Side-chain edits in a minibinder against a Rhodopirellula nucleoside phosphorylase-like protein

The binder covered a patch of loops, with adjoining helix and strand residues, on a nucleoside phosphorylase-like protein from Rhodopirellula. All structures and binding changes described here were computed, and none was measured in the lab.

Target sequence: MSEDSESVPDFPLCDTLILTAVSSELDALSQQCKQFGISFKKRHHPFLGSYYDLGLIGFENVIAVRSRSMGPLGYGGSAELASRFQRATGATSVIQLGMAFGVEESTQQIGDVLVSTEVIPYDHRHYRDALSENGYLVNYDSATRMNAAEKTVNALRQFRIEKPASDYNVYFGAILSGAAIVHSSAFRDELTRLVPAGNHRIVGGEMEGIGLLGVTKHPIWCVVKGISDFADANRDRIIEESRVIACRNASHFLLSSMTSSNTVTAAEHS

Starting binder, 75 residues: MSRKERAVVRDRMIGRLYTAILSLLAIIKALARSNEDNSARIRELMEQKAAYQIMLVALQREEQADEEEERAERQ

Modelled complex:
């Protein structure tokens, strides 16, 4: 650092950019990096600000960043952060890492990991006046949905098949994304009922994925998040412990996948 | 060449650089998994990947500058 103080530093190059929204998500990544023997060095660039250099993980240069604000909007939200860092670093993969809500208490558990095959922005909705209890009907049919990066999803899916975790399940599916903080199972269930089912089962919801949809013309992003709650009244009682579990497991799954990619035999590439 | 024509060419180059970088990573990982010692070849390919990443960043900065210029023209 001090030896190069007079020169303008080049932007850091990376292959994979990991985005986190809150300190518990970043802290979990840091703790899992320690468990994997991966560096986690805070760095600063005059035009980017602070970021974390994870070094080489399976021949990929990896950088992690925490946003200044939760959700997709404004300076330091997921949209601005992803765009600014991807353009500066040349990242060819962007992972939104953290915690999410689950949608099905009977089959999902706290600490299960969700991987986006698709993101569905539920903020894009249409209201009409109607003879109903609320005086209107809401329609989610016009929501722009986008598939996550196919190569990233396929790599994570193959990893899950080859090395299933003992402590948590991993679900691949559509993730609802919007700026709302959802603490209502009634609203969660409305979203899952009214958002059209495509080929992708809805597996959860979160607040940052919607910001990733426009980072590049072709998607290079994927959302990887652990279930911290079910967006219901129970959330406030459990969240202090469950966020730690959720964020730990999401980071564990991601880092396990990235480190194990060097152990697959050459026969699997034929 | 017009700004629109340059943007089309630049978009194509960016797409090819994404593909090239991802292909180099796949080759590097395959070499790392083989029974042979490929350390020298892997270092060469990592250097080539870094060169492509530098080119990608430069093109993306040009794209951003054009977008900012267009936005300013609408004001």
């Amino acid at each position: 650092m001090s030896e190069d103080s007079e020169s303008v530093p080049d932007f850091p190059l990376c292959d994979t950019l990991i985005l986190t929204a809150v300190s518990s998500e970043l802290d979990a990544l840091s703790q899992q990096c320690k468990q994997f023997g991966i560096s986690f060095k805070k760095r600063h660039h005059p035009f980017l600000g602070s970021y974390y250099d994870l070094g080489l993980i399976g021949f990929e240069n990896v950088i992690a960043v925490r946003s200044r604000s939760m959700g997709p909007l404004g300076y330091g939200g997921s949209a601005e952060l992803a765009s600014r860092f991807q353009r500066a670093t040349g990242a060819t993969s962007v992972i939104q890492l953290g915690m999410a809500f689950g949608v099905e208490e009977s089959t999902q558990q706290i600490g299960d990991v969700l991987v986006s095959t698709e993101v569905i922005p539920y903020d894009h909705r249409h209201y009409r006046d109607a003879l109903s209890e609320n005086g209107y009907l809401v329609n989610y049919d016009s929501a722009t949905r986008m598939n996550a990066a196919e190569k990233t999803v396929n790599a994570l899916r193959q990893f899950r098949i080859e090395k299933p975790a003992s402590d948590y399940n991993v679900y691949f599916g559509a993730i609802l994304s919007g700026a709302a903080i959802v603490h209502s199972s009634a609203f969660r269930d409305e979203l899952t009922r009214l958002v059209p089912a495509g080929n992708h089962r809805i597996v959860g919801g979160e607040m940052e994925g919607i910001g990733l949809l426009g980072v590049t013309k072709h998607p290079i992003w994927c959302v990887v998040k652990g279930i911290s709650d079910f967006a219901d009244a129970n959330r406030d009682r459990i969240i202090e412990e469950s966020r730690v579990i959720a964020c730990r497991n999401a980071s564990h799954f991601l880092l396990s996948s990235m480190t194990s990619s060097n152990t697959v035999t050459a026969a699997e590439h034929s | 060449m017009s700004r629109k024509e340059r943007a089309v060419v630049r978009d194509r180059m960016i797409g090819r650089l994404y593909t090239a970088i991802l292909s180099l990573l796949a080759i590097i990982k395959a070499l790392a998994r083989s029974n042979e010692d490929n350390s020298a070849r892997i270092r060469e390919l990592m250097e080539q990947k870094a060169a492509y990443q530098i080119m990608l960043v430069a093109l993306q900065r040009e794209e951003q500058a054009d977008e900012e210029e267009e936005r300013a023209e609408r004001q």

The target's patch included acidic D15 and E60, aromatic F59, and the stretch from Q86 to T92. Two binder helices lay across it. Each mutant carried several binder edits and was compared with the parent sequence, the best design up to that point.

The D11E/L25Y/A32E/K49R mutant looked, in prediction, like a far worse binder than the starting sequence. No reliable pose emerged. Binder L25 had rested against target D15 and E60, and A32 against target F59, so a bulky ring and a new charge may have fitted poorly there.

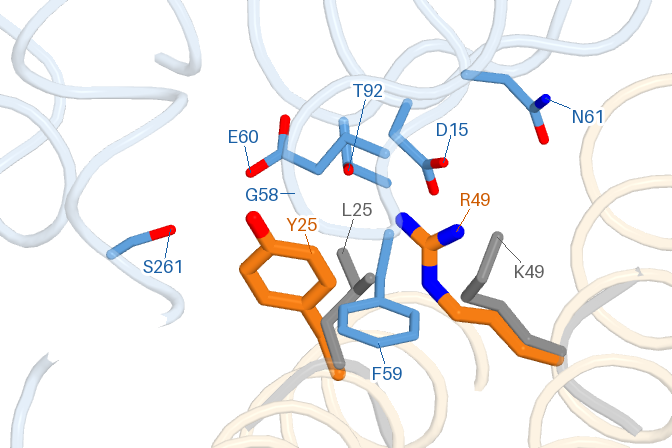
L25Y and K49R overlaid on the parent's pose near target D15, F59 and E60, with old side chains gray, new ones orange and target residues blue. These views use one predicted model apiece and draw its polar contacts as dashes; only those that persist from model to model count as bonds in the text.

For D11N/I42W/E63N, the predicted strength of binding shrank sharply, leaving the pose uncertain. Asparagine could not keep binder D11's salt bridge to target K217, and tryptophan may have been too large where I42, on the second helix, had met target F59.

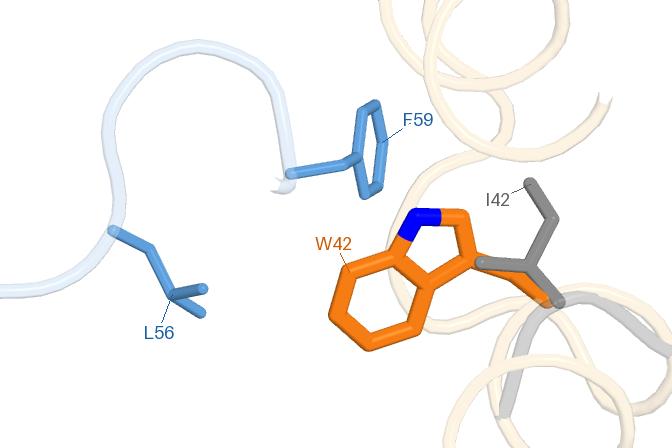
I42W overlaid on the parent's pose near target L56 and F59.

It seemed that R33Y/E63Q/E67W, when placed in the parent sequence, was very unfavorable to modelled binding. No dependable complex was obtained. Binder R33 and E63 had only grazed the target, but E67 had formed a salt bridge with target R87, which tryptophan could not replace.

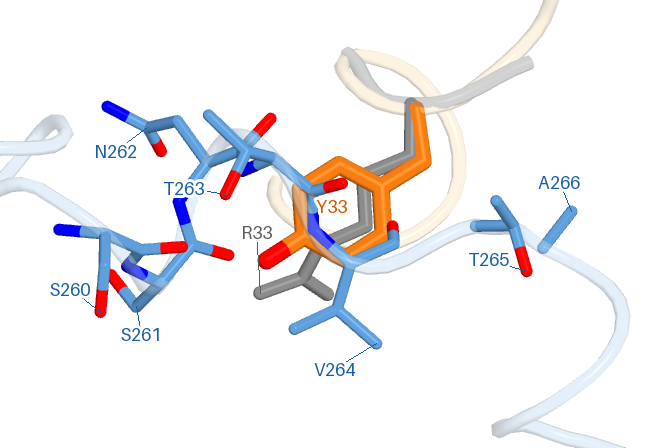
R33Y overlaid on the parent's pose near target S261 to A266.

The A32G/E47A/Q53R/Q64V mutant looked like a better binder in the model and became the parent sequence. On the second helix, binder Q53 had hydrogen-bonded to target D15 and the C14 backbone. Arginine kept the backbone bond, formed a salt bridge with D15, and reached the target's G90 backbone and T92. Its length and charge plausibly outweighed reduced contact with target F59 and R87, although the edits were not tested separately.

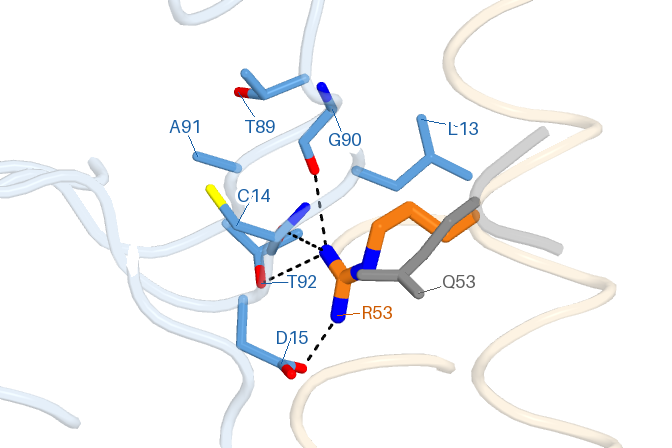
Q53R beside target C14, D15, G90 and T92.

For Y18T/I28L/K29W/N35L, the computed strength of binding fell steeply, and no trustworthy pose remained. On the first helix, binder Y18 had hydrogen-bonded to target Q86 and leaned on T92, while K29 had paired with target E60. Losing both the ring and the charge may have been too much.

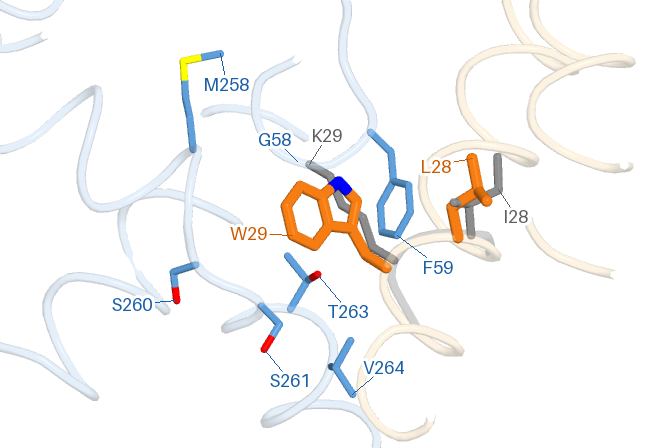
K29W and I28L near target F59 and S261.

It seemed that I14Y/I21V/Q60E was strongly unfavorable to predicted binding. Binder Y14 gained a hydrogen bond to target Q86, but Y18 lost its own. The shorter V21 only brushed target T92. Glutamate at binder position 60, lacking glutamine's amide donor, no longer bonded to the target's R87 backbone.

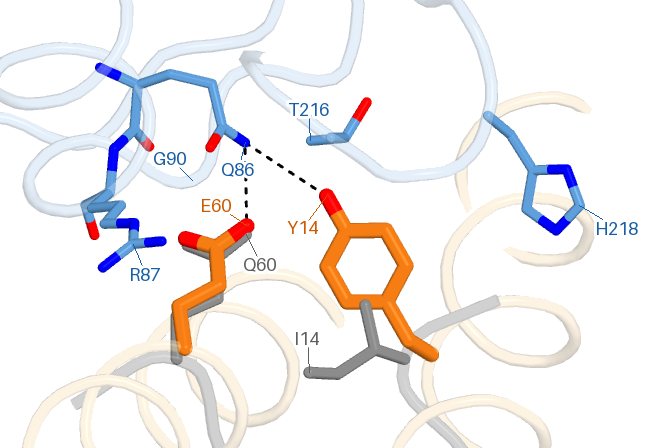
Q60E and I14Y near target Q86 and R87.

The G15A/R53K/Q60L mutant looked like neither a better nor a worse binder in the model, and was not kept. Binder K53 preserved the salt bridge to target D15 and the bonds to the C14 and G90 backbones, though not to T92. A long cation therefore appeared sufficient. Binder L60 gave up hydrogen bonding but still lay against target R87.

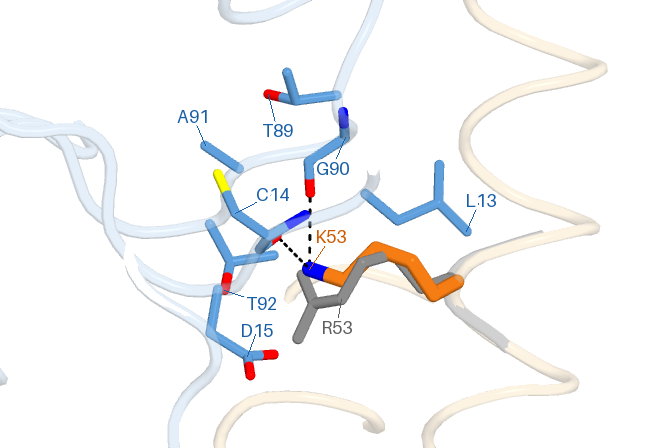
R53K beside target C14, D15 and G90.

For D11E/G32A/Q60L/R61P, the predicted strength of binding shrank. Binder E11 kept the salt bridge to target K217, A32 regained contact with target F59, and L60 behaved as before. The contacts offered little explanation, but proline at binder position 61 may have strained the second helix.

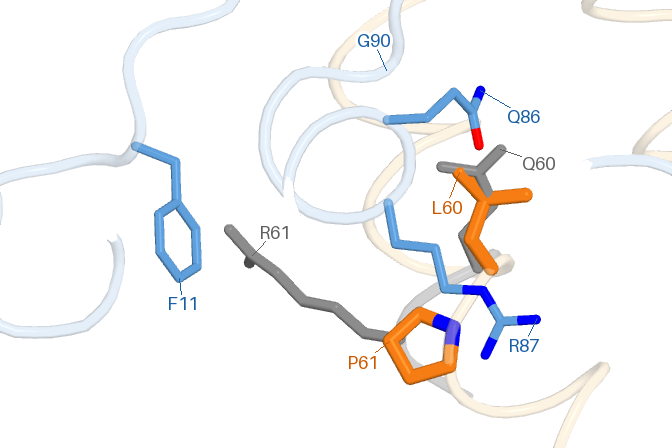
Q60L and R61P near target F11 and R87.

It seemed that I14K/T19D/Q60N was favorable to computed binding, and this mutant became the parent sequence. Binder N60 dropped glutamine's bond to target Q86 but held the R87 backbone, while binder V64 and E67 now also engaged R87. Binder positions 14 and 19 made no lasting target contact before or after, so the source of the gain was unclear.

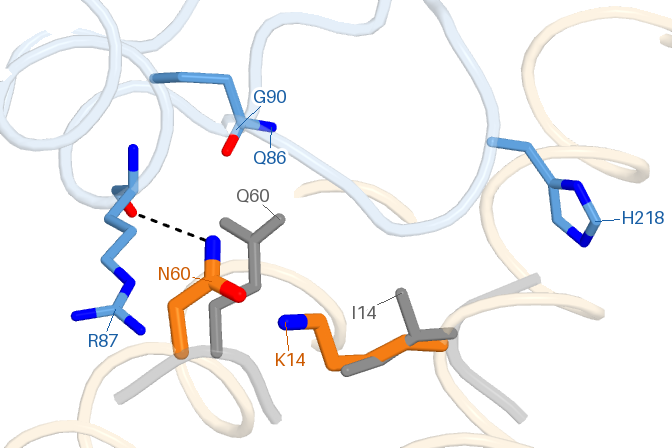
Q60N and I14K near target Q86, R87 and H218.

The Y18H/I28V/R33L mutant was predicted to bind about as well as the parent sequence, which stayed in place. Binder H18 lost the bond to target Q86 but still covered T92, and V28 still met target F59. A ring at binder position 18 may have mattered more than its hydrogen bond.

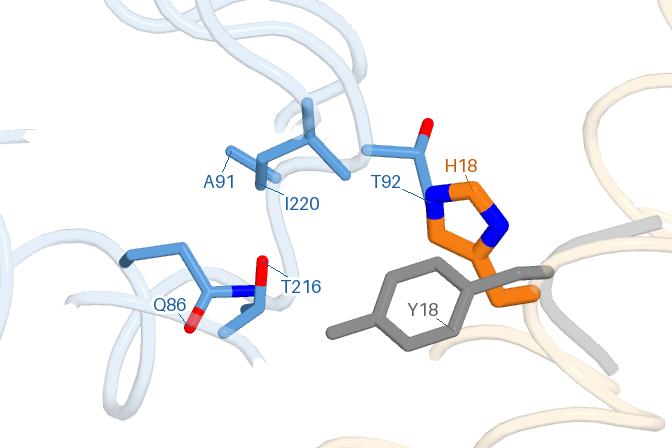
Y18H near target Q86, T92 and I220.

For G32A/A50P/R53Q/N60Q, the modelled strength of binding declined. Binder Q53 still hydrogen-bonded to target D15, but lost the salt bridge and the reach to G90 and T92. Proline may also have disturbed the second helix. Binder Q60 regained its bond to target Q86, evidently without compensating.

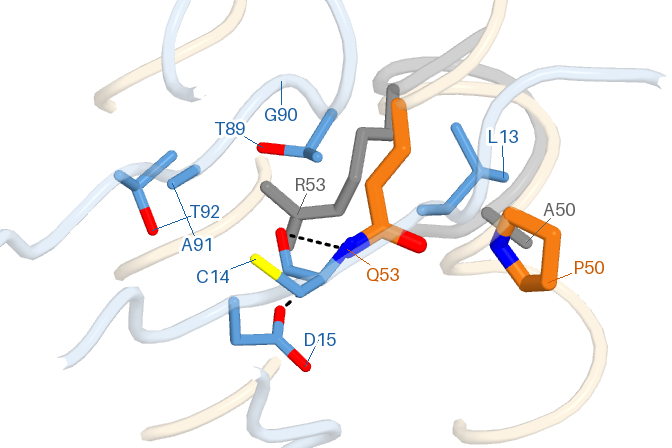
R53Q and A50P near target L13, C14 and D15.

It seemed that I28M/R53E/L56I was highly unfavorable to predicted binding. The binder adopted a different pose, in which none of the edited residues held steady contact. In the original pose, binder E53 would have faced target D15, so charge repulsion was a likely contributor.

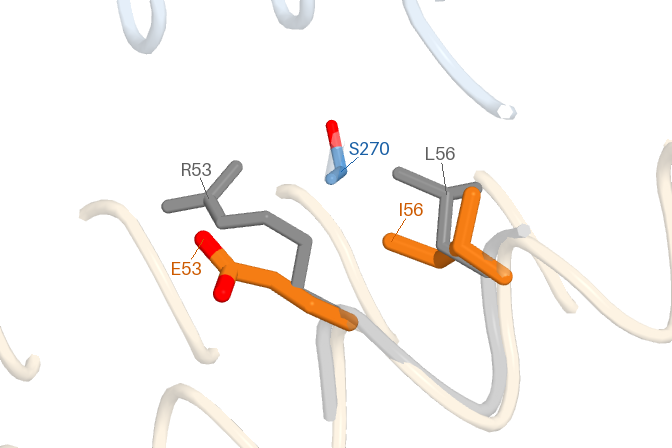
R53E and L56I, with the old binder overlaid on the new pose and target S270 drawn.

The N35S/R53H/N60Q mutant looked like a worse binder than the parent sequence in the model. Binder H53 hydrogen-bonded to target D15 and the G90 backbone, but being shorter and largely neutral, it made no salt bridge. That loss was a plausible cause, though N60Q again accompanied it.

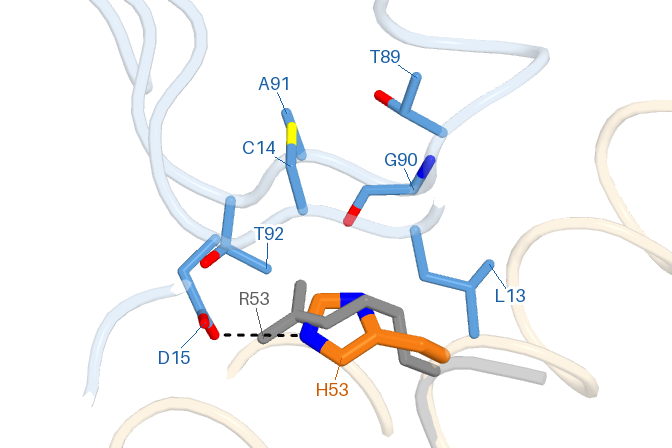
R53H beside target L13, D15 and G90.

For I28L/R53L/L56N/E67K, the expected strength of binding dropped greatly, with no credible pose. Leucine could not replace binder R53's polar bonds, N56 put a polar group where leucine had covered target G90, and K67 would have faced the like charge of target R87. Any of these could have contributed.

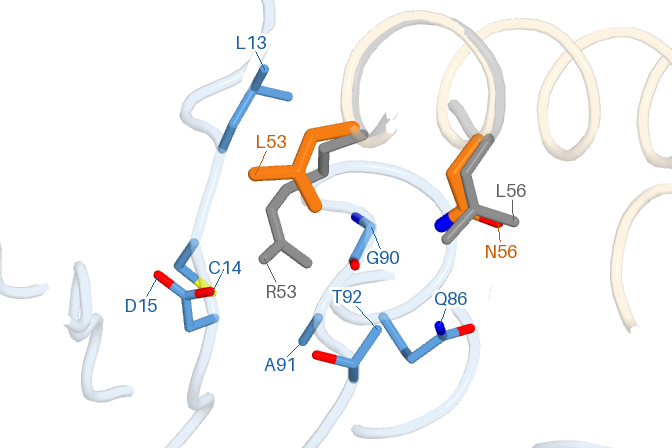
R53L and L56N overlaid on the parent's pose near target D15 and G90.

It seemed that L25A/K29E/R53V was very unfavorable to modelled binding, and the pose was unresolved. Alanine shortened a binder side chain that had touched target F59 and E60. Binder E29 would have faced acidic target E60, and V53 offered target D15 no charge partner.

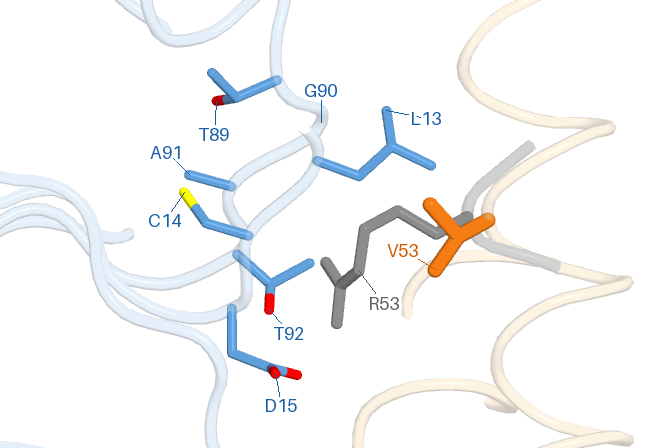
R53V overlaid on the parent's pose near target D15, G90 and T92.

The M1L/K14I/N60L mutant looked, in prediction, no better or worse than the parent sequence, and was not kept. Binder positions 1 and 14 still lacked stable target contact. Binder L60 lost the bond to the target's R87 backbone but stayed against that residue, suggesting the bond was dispensable.

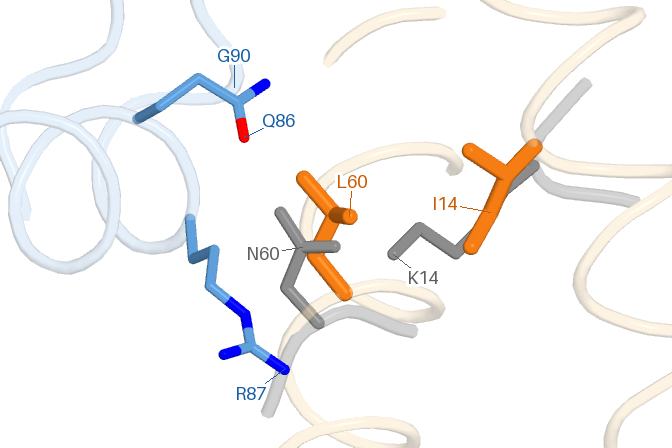
N60L and K14I near target Q86, R87 and G90.

The best design carried I14K/T19D/A32G/E47A/Q53R/Q60N/Q64V. It had a confidently modelled interface and was predicted to bind far better than the starting sequence.

Final binder: MSRKERAVVRDRMKGRLYDAILSLLAIIKALGRSNEDNSARIRELMAQKAAYRIMLVALNREEVADEEEERAERQ

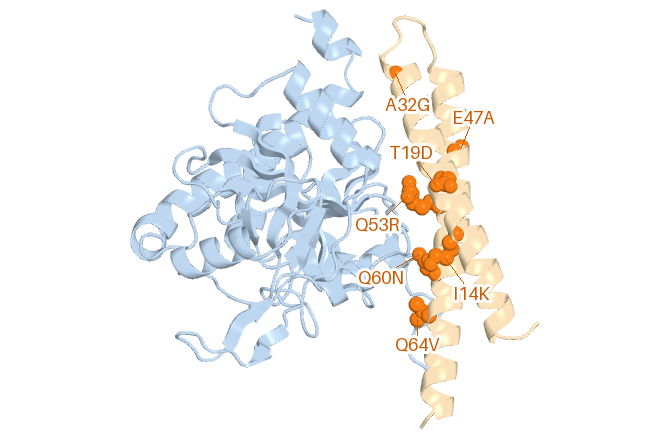
The whole final complex, with the target pale blue, the binder pale orange and side chains that differ from the start as orange spheres.

Taken together, the predictions favored a long, positive side chain at binder position 53, arginine or lysine, pairing with target D15 and bonding to the C14 and G90 backbones. Every mutant that replaced the arginine with a neutral or acidic residue fared worse, although each carried other edits. Binder K49 and K29 supplied further positive charge toward target D15 and E60, while binder E63 and E67 answered target R87.

Around these charges, the favored designs kept aliphatic residues at binder positions 25, 28, 42 and 46 against target F59, and leucine at 56 over target G90. Target T92 was covered by binder I21, L22 and a ring at position 18, either tyrosine or histidine. Binder position 60 accepted asparagine or leucine against target R87. With the caution that edits always came in groups, the predictions argued against like charges facing target D15, E60 or R87, large aromatics crowding target F59, and proline within the binder's second helix.